Researcher: The target is a Cyanovirin-N domain-containing protein from Aspergillaceae.

Target sequence: MRFTSTFLILAAAMGAIAAPNAEPVQLEARDERISVDICSGVNLGNCINIGIYTQHQCYNLNGSPVNDNVKSVRIPNGYRCRFWDSTKCNGGGTGDIQAPGNNNINGGSLSSIKCYKN

Starting minibinder: DEAEEKEELYRAEQKLEDEQLREIRAAHAAAGGGQQQQSPSLSGLSPATLRRLKRKSKILEQMQEYEEMMFKGSSLSLEEIRRKMERLIAEFRQ

Modelled complex:
Amino acid sequence: MRFTSTFLILAAAMGAIAAPNAEPVQLEARDERISVDICSGVNLGNCINIGIYTQHQCYNLNGSPVNDNVKSVRIPNGYRCRFWDSTKCNGGGTGDIQAPGNNNINGGSLSSIKCYKN
Amino acid sequence: DEAEEKEELYRAEQKLEDEQLREIRAAHAAAGGGQQQQSPSLSGLSPATLRRLKRKSKILEQMQEYEEMMFKGSSLSLEEIRRKMERLIAEFRQ
Repeated sequence: MRFTSTFLILAAAMGAIAAPNAEPVQLEARDERISVDICSGVNLGNCINIGIYTQHQCYNLNGSPVNDNVKSVRIPNGYRCRFWDSTKCNGGGTGDIQAPGNNNINGGSLSSIKCYKN
Repeated sequence: DEAEEKEELYRAEQKLEDEQLREIRAAHAAAGGGQQQQSPSLSGLSPATLRRLKRKSKILEQMQEYEEMMFKGSSLSLEEIRRKMERLIAEFRQ
């Protein structure tokens, strides 16, 4: 068979190359990933569950079933979250919502969230 | 040591988020808004107030780019990122 050497060379080449300067995941001790329920109904009705890194991650809700329709949220003990009308965690928003959450968020269209450790 | 410096920058941005929201709430109160939502929007504010708040929103967007660099790594040193973010904080408060 005249083609066996060719495919072996490709396999060896793939195994020899690690991406240099691949973006390292530098998880600091304070960069915790927490589980939050974001709900389109009041009293934690019709929720999605997301994992979000505290302190720095602006989570864009665009494309989710809860985008522009957040009515309640569950937040783990020891944490707080902020929602904003924009997708970029700026401008108008809810301000701090402390754990355990809020069962009836009375606000505008919310399109982003950021969470923080207390 | 670097983790502590990053944490200080994250907290500084968090304070600016608070400052902007308080400014939006104060602008609605000054405009005589009798009903306010828990999540006040930018609608109904004067053009001058909107321009100022939108400039501040752009500054927060720029700060988030430096936050991403601190989390993912970048060619900029932490000292360079710190100087850039401190300049943005000063611009935000003008």

Modeller: All structures and effects here are computed predictions, and none is confirmed by experiment.

Researcher: The first variant combines p.Tyr10Asn and p.Glu17Gln in binder helix 1 with p.Glu61Asp and p.Phe71Asn in helix 2. Tyr10 and Phe71 touch target His56, Glu17 pairs with target Arg82 and Lys114, and Glu61 with target Lys88.

Modeller: The predicted effect is strongly negative, with no reliable pose. Losing charge and aromatic packing together may explain it.

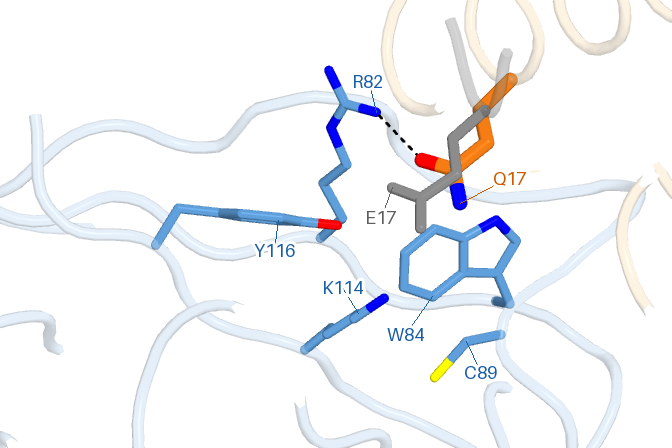
Close-up of p.Glu17Gln (old side chain gray, new orange) with target Arg82, Trp84 and Lys114 (blue). In every panel, a dashed line is a polar contact in that particular model; the description keeps to bonds found in a majority of the models.

Researcher: What about p.Lys6Ile, p.Gln14Leu, p.Glu17Asp and p.Ile24Gln, all in helix 1? Lys6 has no steady contact, Gln14 hydrogen-bonds to target Arg80, Glu17 has its salt bridges, and Ile24 meets target Gly91.

Modeller: This scores far below the starting design and finds no dependable placement. Disturbed polar contacts are a plausible cause.

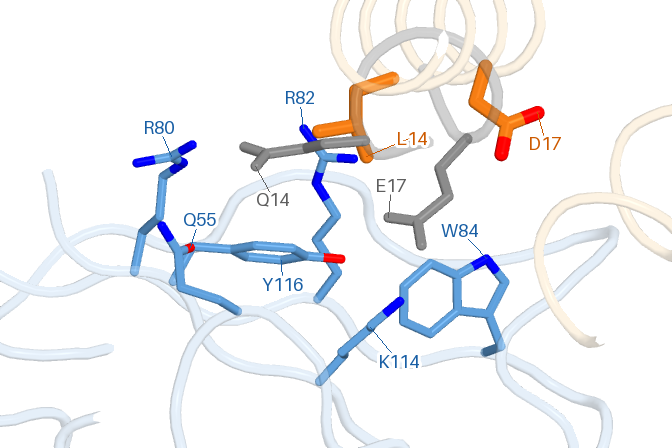
Close-up of p.Glu17Asp and p.Gln14Leu with target Arg80, Arg82 and Lys114.

Researcher: Next are p.Ala3Leu, p.Gln20Phe, p.Gln38Ala and p.Phe71Val. Ala3 is free, Gln20 and loop residue Gln38 bond to the backbones of target Gly91 and Asn106 respectively, and Phe71 meets target His56.

Modeller: The predicted effect is neutral, so the starting design stays. Leu3, Phe20 and Val71 rest against target Glu28, Gly91 and His56, perhaps offsetting the lost bonds, while Ala38 only grazes the surface.

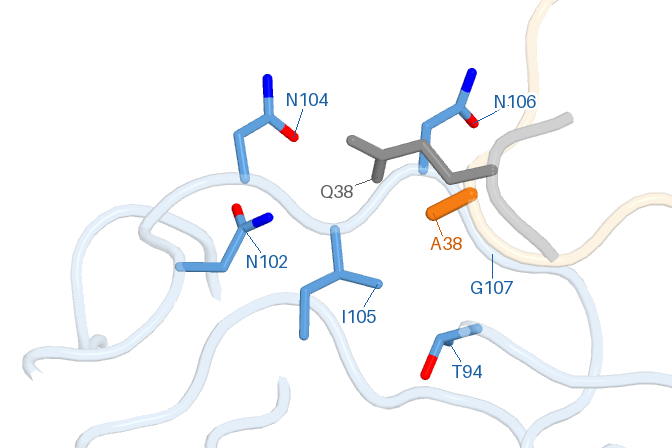
Close-up of p.Gln38Ala with target Thr94, Ile105 and Asn106.

Researcher: And p.Leu21His with p.Gln36Asn? Leu21, in helix 1, lies against target Gly93; Gln36, in the loop, has no steady partner.

Modeller: The modelled interface improves, making this the current lead. His21 lies against target Gly95 while Asn36 stays free, so the likelier contributor is histidine, whose flat, polar ring may suit this glycine-rich loop.

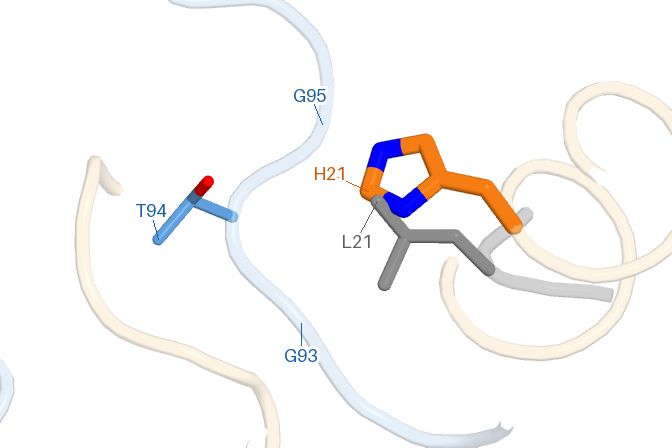
Close-up of p.Leu21His with target Gly93, Thr94 and Gly95.

Researcher: How do p.Lys6Arg and p.Glu17Asp fare? Lys6 brushes target Leu27. Besides its salt bridges, Glu17 touches target Trp84 and hydrogen-bonds to Tyr116.

Modeller: The variant is predicted to bind much more weakly. Arg6 is free, and Asp17 keeps target Arg82 and Trp84 but loses Lys114 and Tyr116. Aspartate seems too short to reach them all.

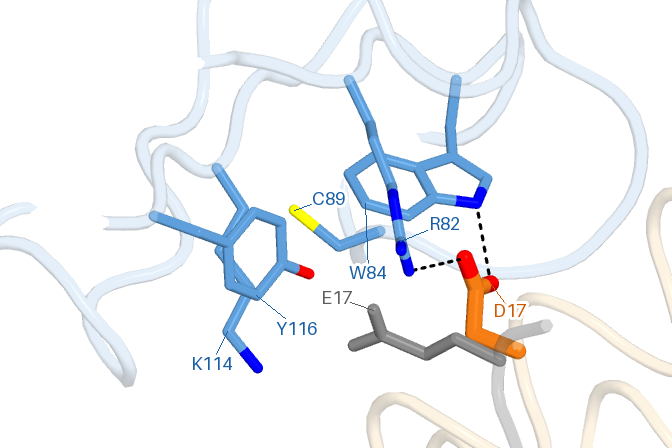
Close-up of p.Glu17Asp with target Arg82, Trp84, Lys114 and Tyr116.

Researcher: Then p.Glu13Met and p.Glu17Arg? Both helix 1 glutamates pair with target Lys114.

Modeller: That is computed to be highly unfavorable, and the pose is uncertain. Arginine probably brings repulsion into this positively charged patch.

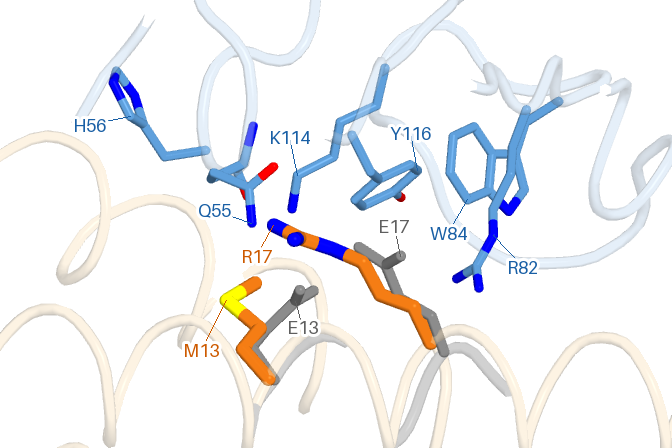
Close-up of p.Glu17Arg and p.Glu13Met with target Arg82 and Lys114.

Researcher: What about p.Gln14Glu with p.Leu42Met? Gln14 now rests on target Tyr116, and Leu42, in the loop, has no steady contact.

Modeller: This scores above the current lead and replaces it. Glu14 forms salt bridges with target Arg80 and Arg82, while Met42 reaches target Gly91. Matching the arginines' charge probably helps, although binder Asp18 gives up its bridge to Arg82 and either mutation could contribute.

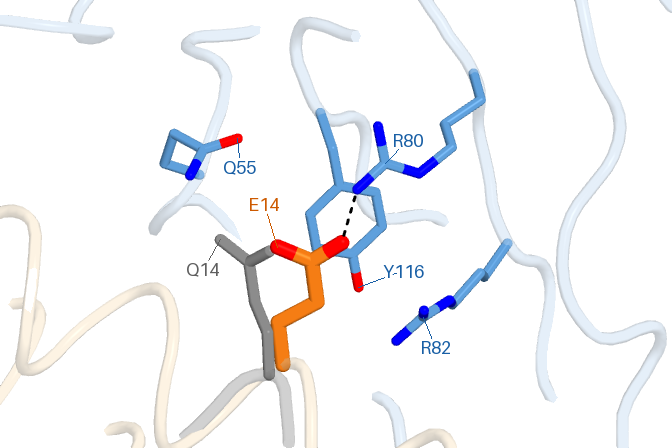
Close-up of p.Gln14Glu with target Arg80, Arg82 and Tyr116.

Researcher: Consider p.Gln20Leu, p.Leu60Tyr, p.Glu61Trp and p.Phe71Ile. Gln20 bonds to target Gly91. In helix 2, Leu60 meets target Asn90, Glu61 target Lys88, and Phe71 target Asp31 and Tyr53.

Modeller: The modelled interface deteriorates sharply, leaving no trustworthy pose. The large rings may crowd the target loop, and Trp61 cannot form a salt bridge.

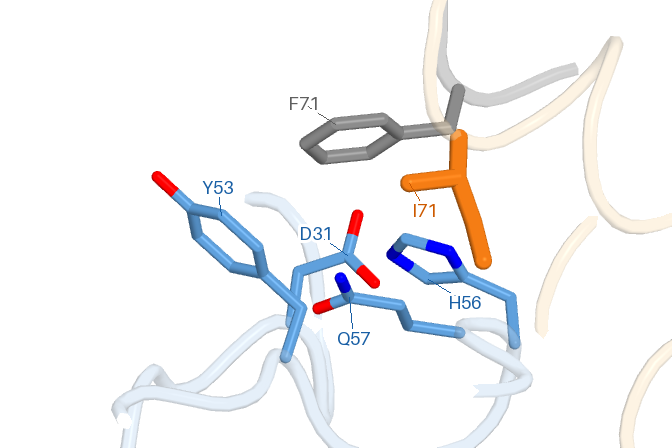
Close-up of p.Phe71Ile with target Asp31, Tyr53 and His56.

Researcher: And p.Glu17His, p.Gln20Phe, p.Ser39Gln and p.Met42Ala? Glu17 holds the target's basic patch, Gln20 and Met42 contact target Gly91, and loop residue Ser39 bonds to the backbone of target Gly93.

Modeller: The predicted effect is heavily negative, without a settled pose. Losing the charge at 17 is one suspect among several.

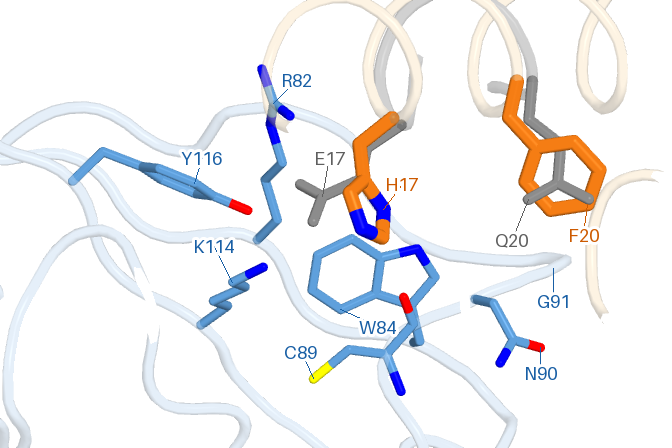
Close-up of p.Glu17His and p.Gln20Phe with target Arg82, Gly91 and Lys114.

Researcher: Next come p.Pro40Ala and p.Glu67Val. Pro40, in the loop, bonds backbone to backbone with target Gly93, and Glu67, in helix 2, pairs with target Lys114.

Modeller: Binding is predicted to be far weaker. Neither new residue holds a contact, and the binder shifts, drawing its Ser57 and Leu60 off target Asn90. Either mutation might cause the movement.

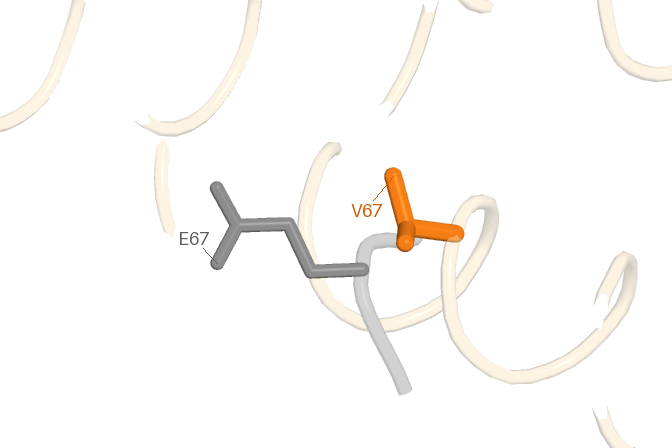
Close-up of p.Glu67Val, with no target residue near enough to be drawn.

Researcher: What of p.Glu67Leu with p.Leu76Met? Glu67 has that same salt bridge, and Leu76, in a loop, has no steady partner.

Modeller: It scores far below the current lead. Both new residues are free, and the pose moves again. Position 67 is the common factor, so a branched hydrophobic side chain may fit poorly there.

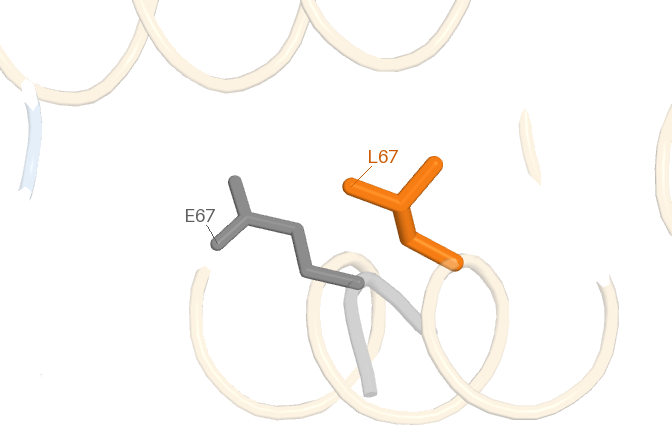
Close-up of p.Glu67Leu, with no target residue within drawing range.

Researcher: Take p.Glu17Asp, p.Gln20Glu, p.Gln38Glu and p.Met42Tyr. Glu17 bridges target Arg82 and Lys114, Gln20 and Met42 contact target Gly91, and Gln38 touches target Asn106.

Modeller: These are computed to be unfavorable. Glu20 and Glu38 keep their partners, but Tyr42 makes only glancing contact and Asp17 retains just the bond to target Tyr116. Short reach again looks costly.

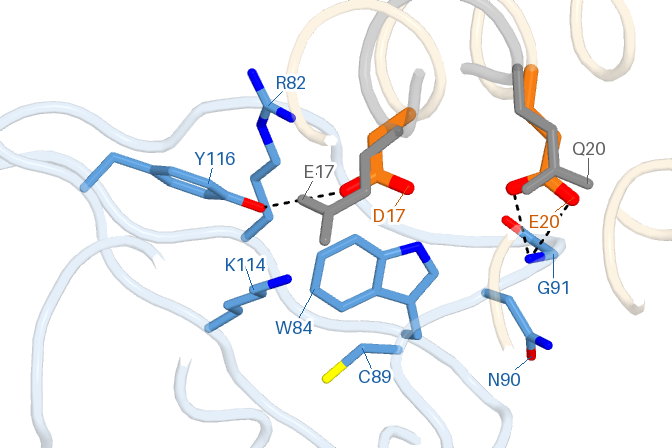
Close-up of p.Glu17Asp and p.Gln20Glu with target Arg82, Gly91 and Tyr116.

Researcher: How about p.Glu13Ala, p.Gln38Met, p.Ser39His and p.Pro40Val? Glu13 pairs with target Lys114, Gln38 touches target Asn106, and Ser39 and Pro40 bond to target Gly93.

Modeller: This variant is predicted to bind more tightly and becomes the current lead. Met38 settles on target Thr94 and Ile97, His39 hydrogen-bonds to target Asp85, and Val40 keeps the backbone bond. Ala13 is free, so better loop packing may outweigh the lost salt bridge.

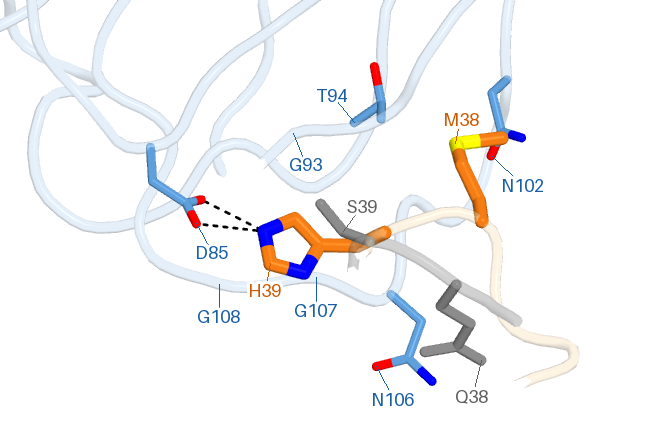
Close-up of p.Ser39His and p.Gln38Met with target Asp85, Gly93 and Thr94.

Researcher: And p.Tyr10Phe with p.Glu67Ala? Tyr10 lies against target Gln55 and His56, while Glu67 contacts target Gln57 and Lys114.

Modeller: It scores level with the current lead, which stays. Phe10 preserves the packing and Ala67 touches target His56. The salt bridge at 67 appears dispensable here, so its loss alone may not explain the valine and leucine results.

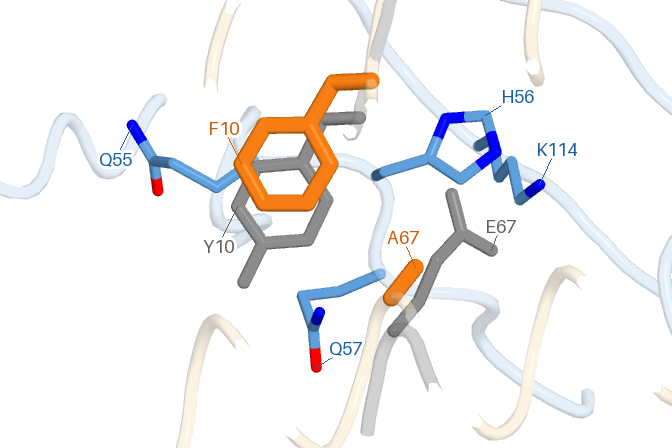
Close-up of p.Tyr10Phe and p.Glu67Ala with target Gln55, His56 and Lys114.

Researcher: Next are p.Glu17Gln, p.Gln20Leu, p.Gln37Lys and p.Gln64Met. Glu17 has its salt bridges and Gln20 its bond to target Gly91. Loop residue Gln37 is free, and Gln64, in helix 2, bonds to the backbone of target Lys88 and Cys89.

Modeller: The modelled interface deteriorates. Gln17 makes hydrogen bonds but no salt bridges, Leu20 and Lys37 are free, and Met64 merely rests on target Cys89. The missing charge and backbone bonds probably both matter.

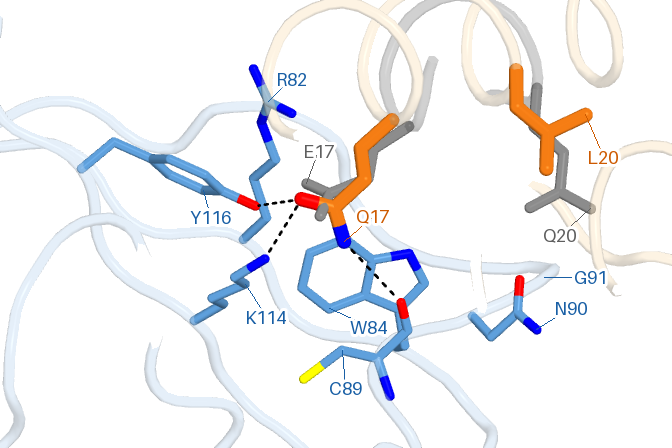
Close-up of p.Glu17Gln and p.Gln20Leu with target Arg82, Gly91 and Lys114.

Researcher: What about p.Glu14Leu with p.Gln64Phe? Glu14 pairs with target Arg80 and Arg82, and Gln64 has those backbone bonds.

Modeller: The predicted effect is negative. Leu14 touches target Tyr116 and Phe64 target Cys89, but nonpolar packing apparently cannot replace the polar contacts.

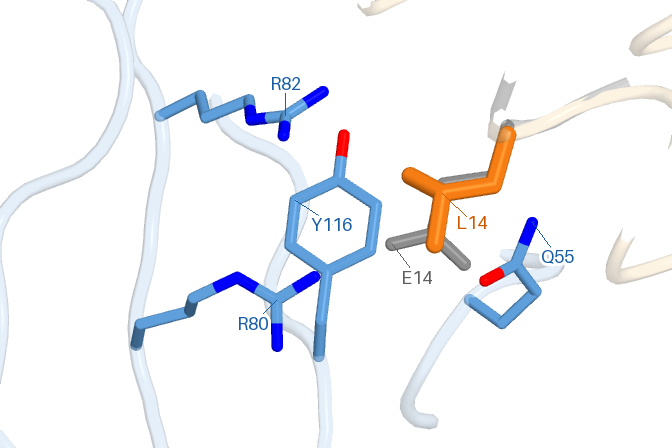
Close-up of p.Glu14Leu with target Arg80, Arg82 and Tyr116.

Researcher: Then p.Tyr10Phe with p.Arg11Gly? Tyr10 meets target Gln55 and His56, and Arg11, in helix 1, sits near the like charge of target Arg80.

Modeller: Predicted binding is essentially unchanged. Phe10 packs as before and Gly11 touches nothing. Any relief from repulsion may be offset by glycine's poor fit in helices.

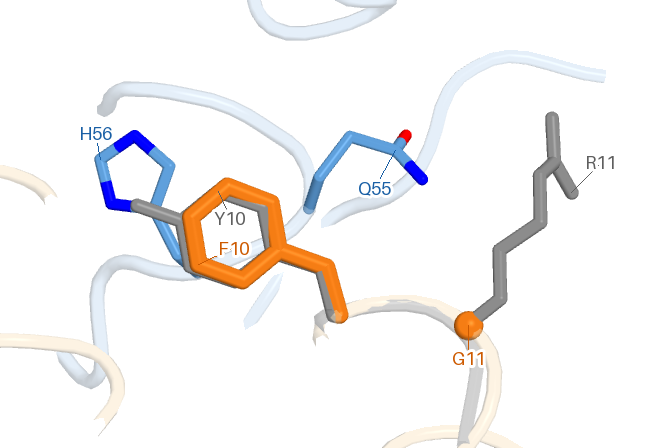
Close-up of p.Tyr10Phe and p.Arg11Gly with target Gln55 and His56.

Researcher: And p.Tyr10Phe with p.His39Asp? Tyr10 has the same partners, and His39 contacts target Asp85, Gly93 and Gly107.

Modeller: This scores about the same as the current lead, which is retained. Phe10 keeps its packing, while Asp39 loses the hydrogen bond and sits near the like-charged target Asp85. The contacts don't explain why that is tolerated.

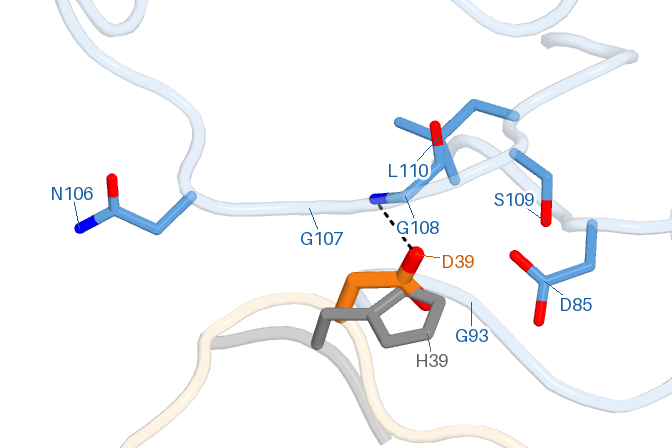
Close-up of p.His39Asp with target Asp85, Gly93 and Gly107.

Researcher: Which design is best overall?

Modeller: The one carrying p.Glu13Ala, p.Gln14Glu, p.Leu21His, p.Gln36Asn, p.Gln38Met, p.Ser39His, p.Pro40Val and p.Leu42Met. It scores far above the start, with a confidently predicted interface.

Final sequence: DEAEEKEELYRAAEKLEDEQHREIRAAHAAAGGGQNQMHVSMSGLSPATLRRLKRKSKILEQMQEYEEMMFKGSSLSLEEIRRKMERLIAEFRQ

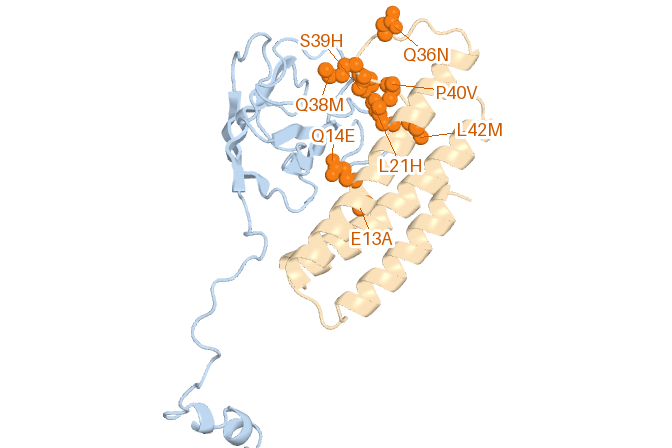
The final complex, with the target pale blue, the binder pale orange and the changed side chains as orange spheres.

Researcher: What does this target want from a binder?

Modeller: The mutations come in groups, so individual roles are inferred. The predictions favor glutamates at binder positions 14 and 17, facing target Arg80, Arg82 and Lys114. Every variant that shortens, neutralizes or reverses Glu17 scores lower.

Along the target's glycine-rich loop, they favor His21, Met38 and Met42 for packing, a backbone bond from position 40, and Gln64 for hydrogen bonds to the backbone of target Lys88 and Cys89. Binder position 10 accepts either tyrosine or phenylalanine against target Gln55 and His56, while 11, 13 and 39 appear more tolerant. The predictions argue against nonpolar replacements at 14 and 64, valine or leucine at 67, and large aromatics at 60 and 61 together.